# Minibinder edits against a CpXC domain-containing protein

The target was a CpXC domain-containing protein from Acidobacteriota.

Target sequence: MALDERDFFISRNDTRSDRLTCPRCKRVNEYQMRWVVRTRKDRIPPGADERDRALFAKLRDYMIRVDDSVTCKTCGKKFDIPSQHSLVFLQT

Starting minibinder sequence: SPQELMMLFDYLEIKAKTNPEVAKVYERLKKAGGMSREALKVAFKELGKKSPAYKALYEKYFQ

Backbone model:
């Protein structure tokens, strides 16, 4: 029986300050962004098979930004946050 | 990378909670194979047709 790989992580919500550049006015401001942080568990959950154990050994912590857009604090333009910066591996 | 596929699946699950267009694609993804590379490629390609953000993710992970 294989476990769902998402069961290998502890999840928490986190609020972080992100610095974003407005595409219209080019000003950099700080915004409070919601993130989901996924931290690998210390021990593999019960019921793991050999495939699960091999995967678990290689997993890295990561986080995903929940918010997709902000309103520029300087000029008022609502703009989308670049998605390539919304999915991030964390250093161990 | 197996972890990257899992993370892309997780990404869609999170975004589906607040975006009905993503929710539709996510439900089809679950029925089509979940975390498989081919199913995720189709999902991100479809979302990328209407969203530059998803098009960028498609190109980064699937070319």
């Amino acid at each position: 029986m294989a476990l769902d790989e998402r069961d290998f992580f502890i999840s928490r919500n986190d609020t972080r300050s992100d610095r974003l550049t407005c595409p219209r006015c080019k000003r950099v401001n700080e915004y409070q962004m919601r993130w989901v942080v996924r931290t690998r568990k210390d021990r593999i959950p019960p019921g793991a098979d050999e495939r699960d154990r091999a995967l678990f050994a290689k997993l890295r912590d990561y986080m995903i930004r929940v918010d997709d857009s902000v309103t520029c604090k300087t000029c008022g333009k609502k703009f989308d946050i670049p998605s390539q910066h919304s999915l991030v591996f964390l250093q161990t | 990378s197996p972890q990257e596929l899992m993370m892309l699946f997780d990404y869609l699950e999170i975004k589906a909670k607040t975006n009905p267009e993503v929710a539709k694609v996510y439900e089809r993804l679950k029925k089509a194979g979940g975390m498989s590379r081919e199913a995720l490629k189709v999902a991100f390609k479809e979302l990328g047709k209407k969203s530059p953000a998803y098009k960028a993710l498609y190109e980064k992970y699937f070319q």

All structures and outcomes below were predicted by computer, and none was confirmed by experiment.

Round 1. M6K with L8V ranked worse than the starting design, which remained the parent. In the binder's first helix, Met6 had rested against target Glu5, Phe9 and Tyr62, whereas lysine kept only Glu5. Position 8 grazed target Leu87 either way, so the lost aromatic packing seemed the likelier cause, though the edits were not separated.

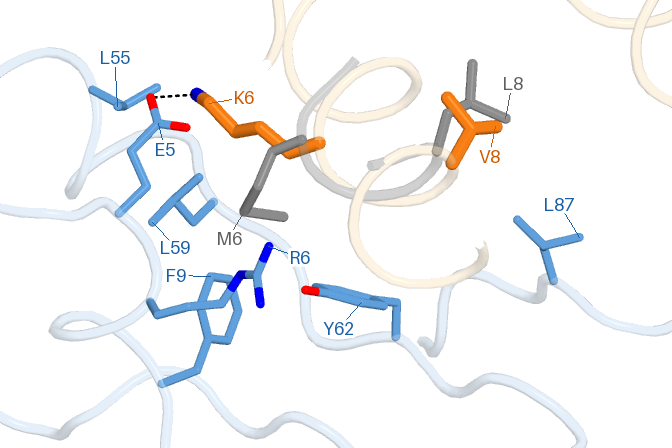
M6K and L8V near target Glu5, Phe9, Tyr62 and Leu87, with old side chains gray, new ones orange and target residues blue. Dashes in these pictures mark polar contacts in a single prediction; the text counts only contacts that most of the models share.

Round 2. E13V and K15M left the ranking about level and were not kept. Valine gave up binder Glu13's salt bridge to target Arg6. Methionine lost Lys15's hydrogen bonds to the target backbone at Arg65 and Val66 and its salt bridge to Asp68, but lay against Val66 and Asp68. New packing, including binder Ile14 on target Val66, may have offset the polar losses.

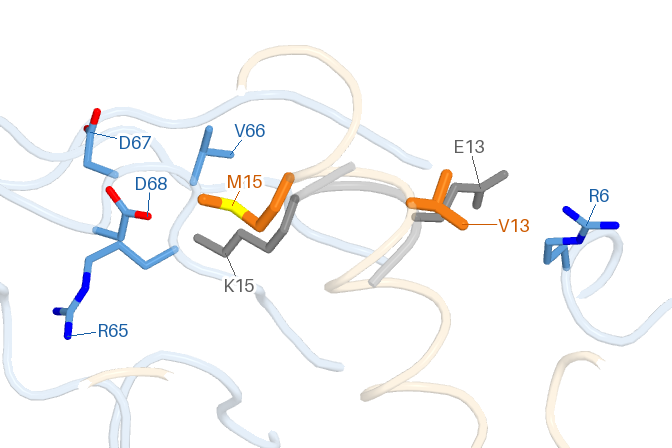
E13V and K15M beside target Arg6, Arg65, Val66 and Asp68.

Round 3. M7L came out behind in the prediction. Leucine retained methionine's contacts with target Tyr62, Leu87 and Phe89 and added Ile64, so the contacts did not explain the drop. A flexible, unbranched chain may simply have fitted this hydrophobic patch better.

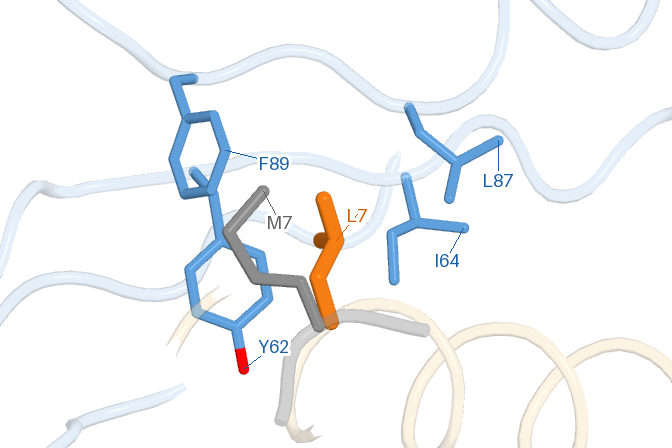
M7L among target Tyr62, Ile64, Leu87 and Phe89.

Round 4. E4M was predicted to bind far more tightly and became the parent. Binder Glu4 had hardly reached target Phe89, while methionine packed against the ring. Replacing a charge with a nonpolar chain beside an aromatic surface probably accounted for the gain. The backbone of binder Ala53 also picked up a hydrogen bond to target Ser83.

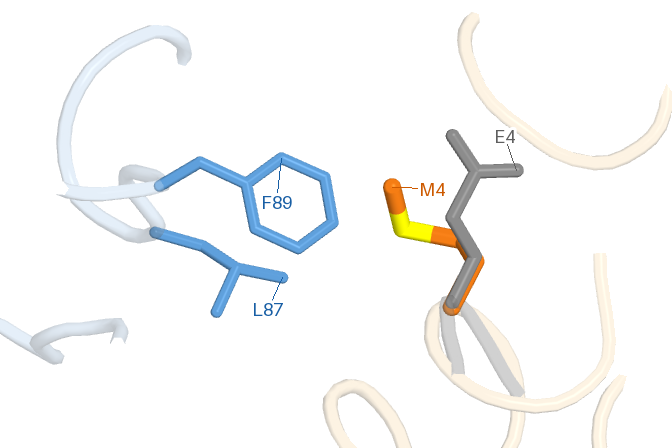
E4M next to target Leu87 and Phe89.

Round 5. T18K made little difference to the ranking, and the parent stood. Binder Thr18 had no stable contact with the target, and lysine only brought a positive charge near the similarly charged target Arg34.

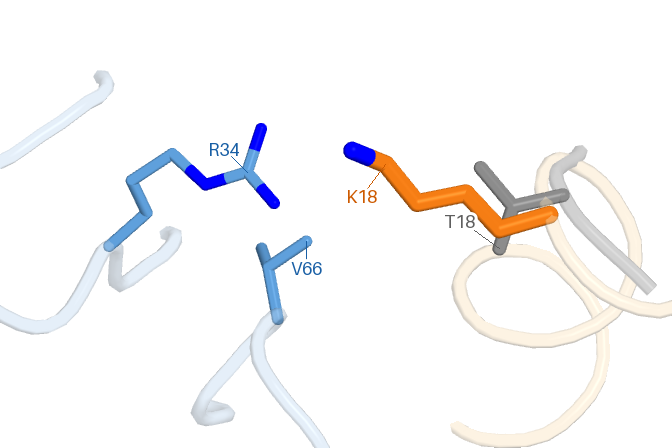
T18K near target Arg34 and Val66.

Round 6. P2R, Q3N, T18K and G48A together came out ahead, and all were carried forward. Binder Pro2 had only brushed target Leu55; arginine packed against it and formed a salt bridge with target Glu5. Binder Asn3 kept glutamine's hydrogen bond to the backbone of target Arg60 and added packing on that residue. Binder Lys18 again sat near target Arg34, and position 48 stayed off the interface. The new contacts at the start of the first helix were a plausible source of the gain, but no edit could be credited alone.

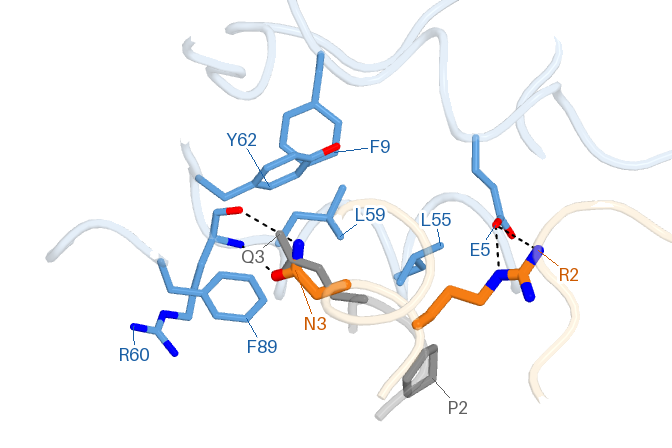
P2R and Q3N with target Glu5, Leu55, Leu59, Arg60 and Phe89.

Round 7. A53K ranked about even with the parent and was set aside. In the binder's fourth helix, lysine preserved the backbone hydrogen bond to target Ser83 and added a salt bridge to target Asp68. Such pairs often gain little over their interactions with water, which may have applied here.

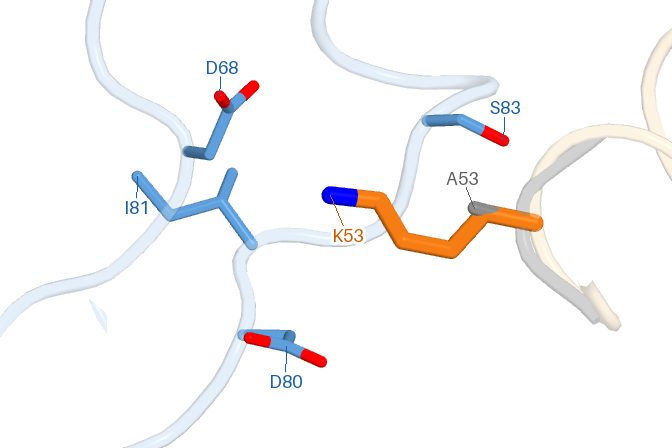
A53K near target Asp68 and Ser83.

Round 8. With R2H, predicted binding was essentially unchanged, so arginine stayed. Histidine still lay against target Glu5 and Leu55, with a hydrogen bond to Glu5 replacing the salt bridge. A full positive charge appeared unnecessary here.

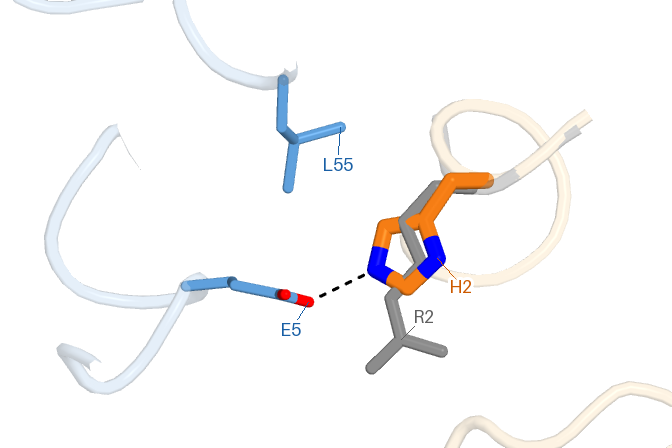
R2H beside target Glu5 and Leu55.

Round 9. M6N and L57I were predicted to diminish binding. Binder Asn6 made hydrogen bonds to target Glu5 and Tyr62 but lost methionine's reach to Leu55 and Leu59. Binder Ile57 kept target Leu87 and let go of Ser83. As in round 1, a polar residue at position 6 may have been a poor exchange for nonpolar packing, although either edit could have contributed.

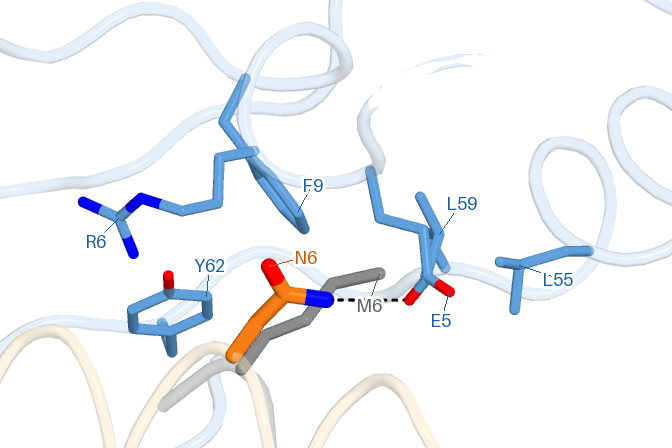
M6N among target Glu5, Phe9, Leu55, Leu59 and Tyr62.

Round 10. The pair N3L and L8M ranked worse. Both added packing, binder Leu3 on target Tyr62 and binder Met8 on target Leu87. However, leucine's side chain could not replace asparagine's hydrogen bond to the backbone of target Arg60, a loss that may have outweighed the additions.

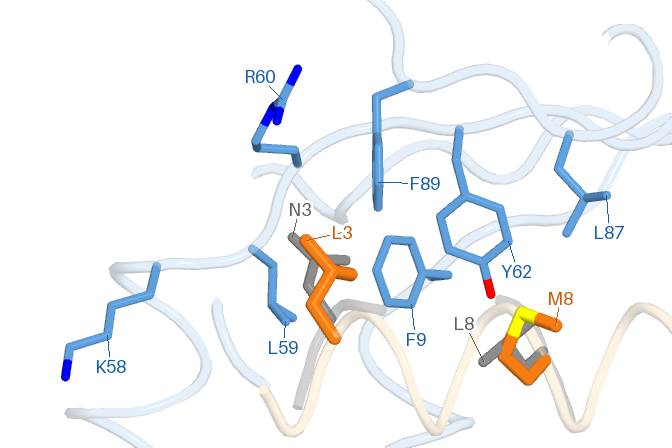
N3L and L8M near target Arg60, Tyr62, Leu87 and Phe89.

Round 11. N3Y came out far behind in the prediction. Tyrosine still touched target Leu59 and Phe89 but lost both the hydrogen bond and the packing at Arg60. Nearby, binder Arg2, Met6 and Met7 lost packing on target Glu5, Leu59 and Ile64, respectively. Together with round 10, this suggested that the site favored an amide and that a bulky ring disturbed its neighbors.

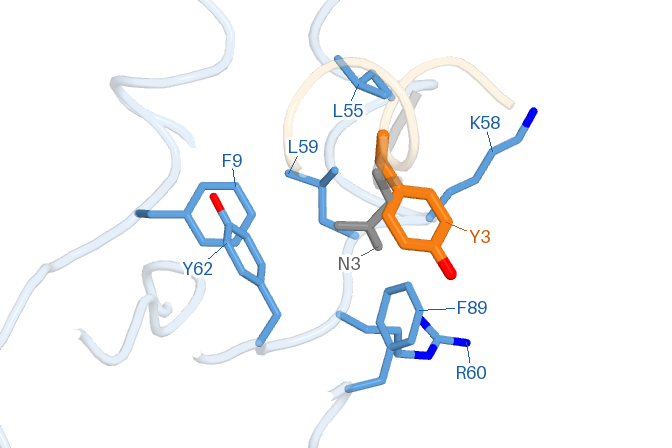
N3Y beside target Leu59, Arg60 and Phe89.

Round 12. F9G ranked much like the parent and was not adopted. Glycine removed the binder ring that had leaned on target Arg6, and binder Met35 also lost hold of that arginine. This packing appeared to contribute little.

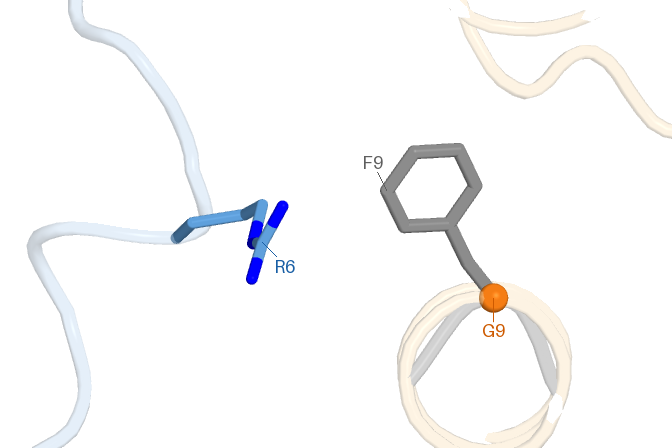
F9G next to target Arg6.

Round 13. The design with K15V and L57R was predicted to bind far more weakly. Valine lost all of binder Lys15's contacts with target Arg65, Val66 and Asp68. Binder Arg57 gained a salt bridge to target Asp68, but gave up leucine's packing on target Leu87 and approached the positive Arg65. The vacated site at 15, charge repulsion at 57, or both could have been responsible.

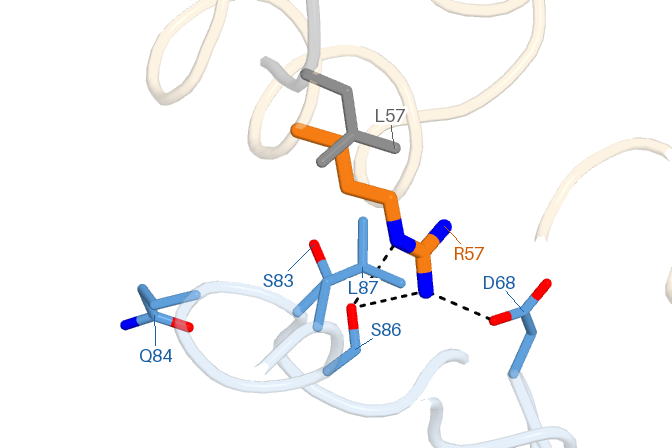
L57R near target Asp68, Ser83, Ser86 and Leu87.

Round 14. M35I and A56V ranked better and formed the next parent. Ile35, in a binder loop, packed against target Arg6 as methionine had. Val56, in the fourth helix, met target Gln84 as alanine had. With the same partners before and after, the contacts left the gain unexplained.

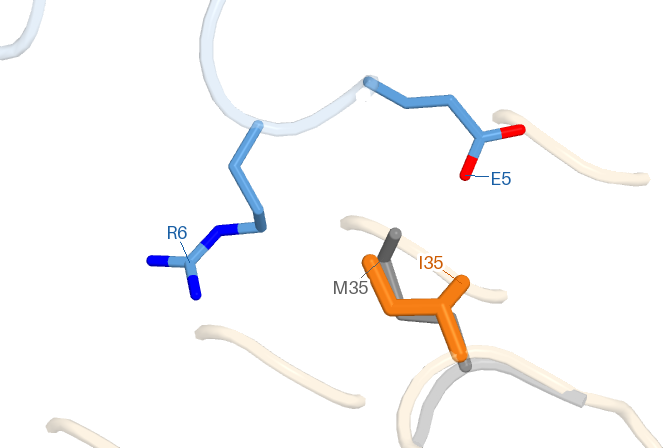
M35I beside target Glu5 and Arg6.

Round 15. M6R, E13F, I35G and Y61F made the design less likely to bind, by the model. Arginine at binder position 6 formed a salt bridge with target Glu5 but lost Leu55 and Leu59. Binder Phe13 traded a salt bridge for packing on target Arg6, Gly35 lost contact with it, and binder Phe61 settled against target Leu87. The result matched the earlier losses with polar residues at position 6, without isolating that edit.

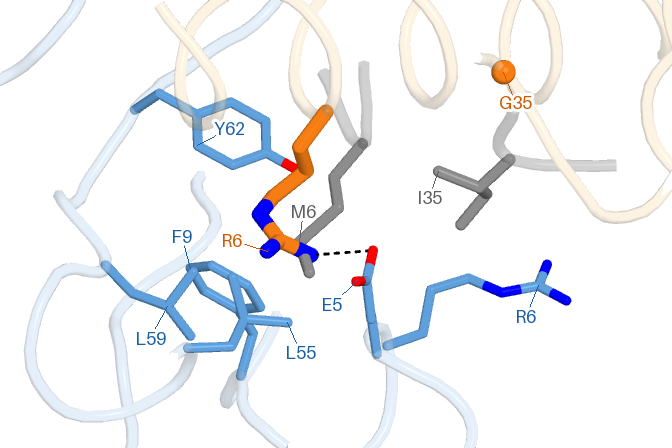
M6R and I35G with target Glu5, Arg6, Phe9, Leu55 and Leu59.

Round 16. I35S had no clear effect on the ranking, and isoleucine was retained. Serine lost the packing on target Arg6 and only skimmed Glu5. This tolerance hinted that A56V mattered more in round 14, though it was never tried alone.

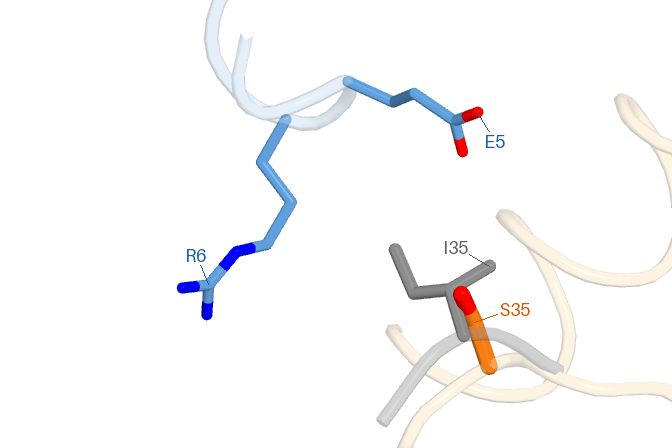
I35S near target Glu5 and Arg6.

Round 17. R2I, D10G, V56A and Y61V came out behind the parent. Binder Asp10 had formed salt bridges with target Arg6 and Arg38 and a hydrogen bond with Tyr62, all of which glycine lost. Binder Ile2 no longer held target Glu5, and positions 56 and 61 had no lasting target contact. Losing the aspartate's network was a reasonable suspect, but the other edits clouded the inference.

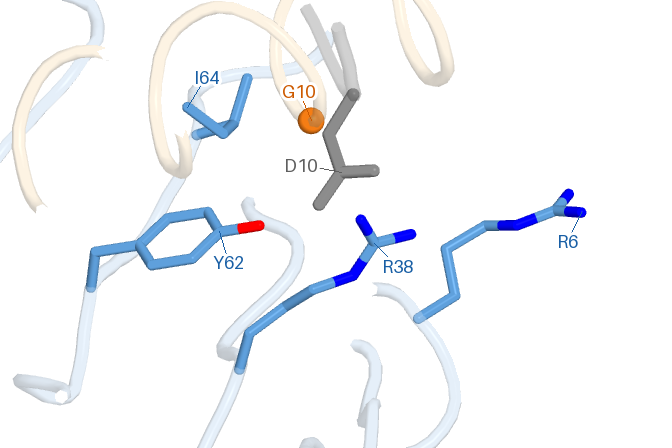
D10G among target Arg6, Arg38, Tyr62 and Ile64.

Round 18. M4K, F9Q, K15L and K60E ranked far worse. The binder could not be placed reliably on the target, so its new contacts were unknown. In the parent, Met4 had covered target Phe89 and Lys15 had held the target's Arg65 to Asp68 stretch, while binder Phe9 met target Arg6 and binder Lys60 grazed target Gln84. Returning a charge to position 4 may have undone the gain of round 4.

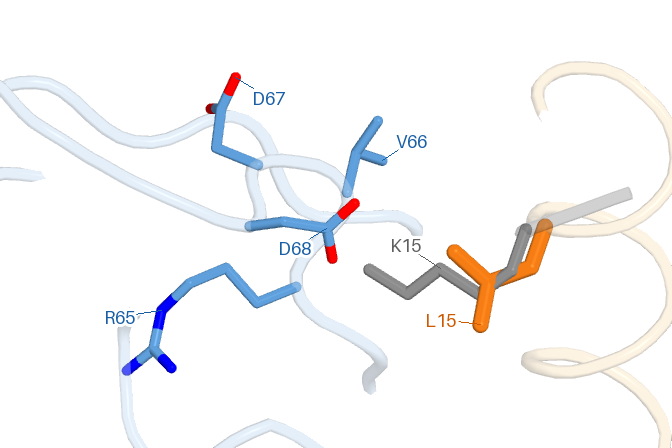
K15L, laid onto the parent's pose, near target Arg65, Val66 and Asp68.

Round 19. I14L, Y26M, A53S and K60R were predicted to diminish binding. Binder Leu14 touched target Val36, Ile64 and Val66 just as isoleucine had, and binder Ser53 kept the backbone hydrogen bond to target Ser83. Binder positions 26 and 60 made little or no contact before or after. Nothing in these contacts accounted for the decline.

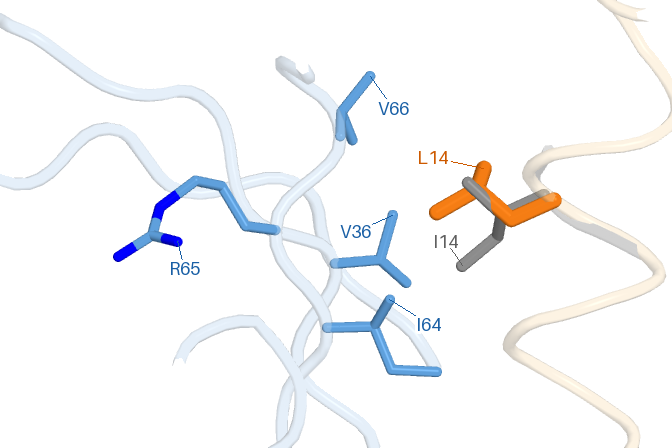
I14L beside target Val36, Ile64 and Val66.

The best design came from round 14. It carried P2R, Q3N, E4M, T18K, M35I, G48A and A56V, ranked far better than the start, and had a confidently predicted interface.

Final sequence: SRNMLMMLFDYLEIKAKKNPEVAKVYERLKKAGGISREALKVAFKELAKKSPAYKVLYEKYFQ

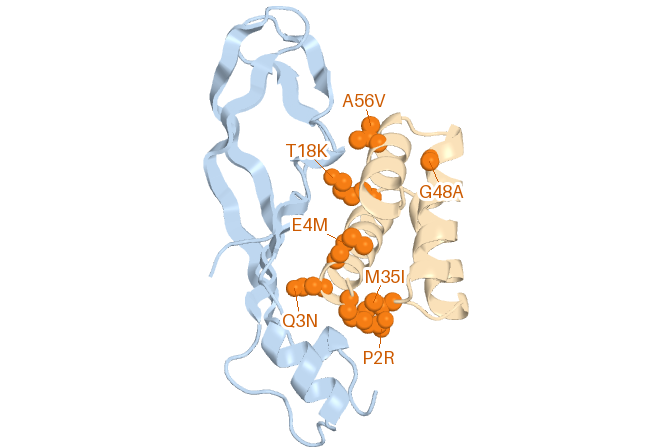
The final complex, with the target pale blue, the binder pale orange and side chains that differ from the start as orange spheres.

The predictions favored a binder whose first helix laid nonpolar side chains across the target's hydrophobic strands. The clearest cases were Met4 against target Phe89 and Met7 among target Tyr62, Ile64, Leu87 and Phe89, where even leucine ranked worse. Combined edits also pointed toward keeping binder Met6 against target Phe9, Leu55 and Leu59 and, less firmly, Ile14 by target Val36 and Leu57 by target Leu87.

The favored polar residues were an amide at binder position 3, bonded to the backbone of target Arg60, and probably Asp10 between target Arg6 and Arg38. Position 2 accepted arginine or histidine facing target Glu5. Position 15 appeared to suit a long chain, lysine or methionine, reaching target Val66 and Asp68, and Val56 may have helped at target Gln84. Binder positions 9 and 35 tolerated small residues, and added lysines at 18 or 53 brought no clear gain alone.

The predictions disfavored a bulky ring at binder position 3 and a charge at 4. On the weaker evidence of combined edits, they also disfavored leucine at 3, polar or charged residues at 6, glycine at 10, branched nonpolar residues at 15 and arginine at 57.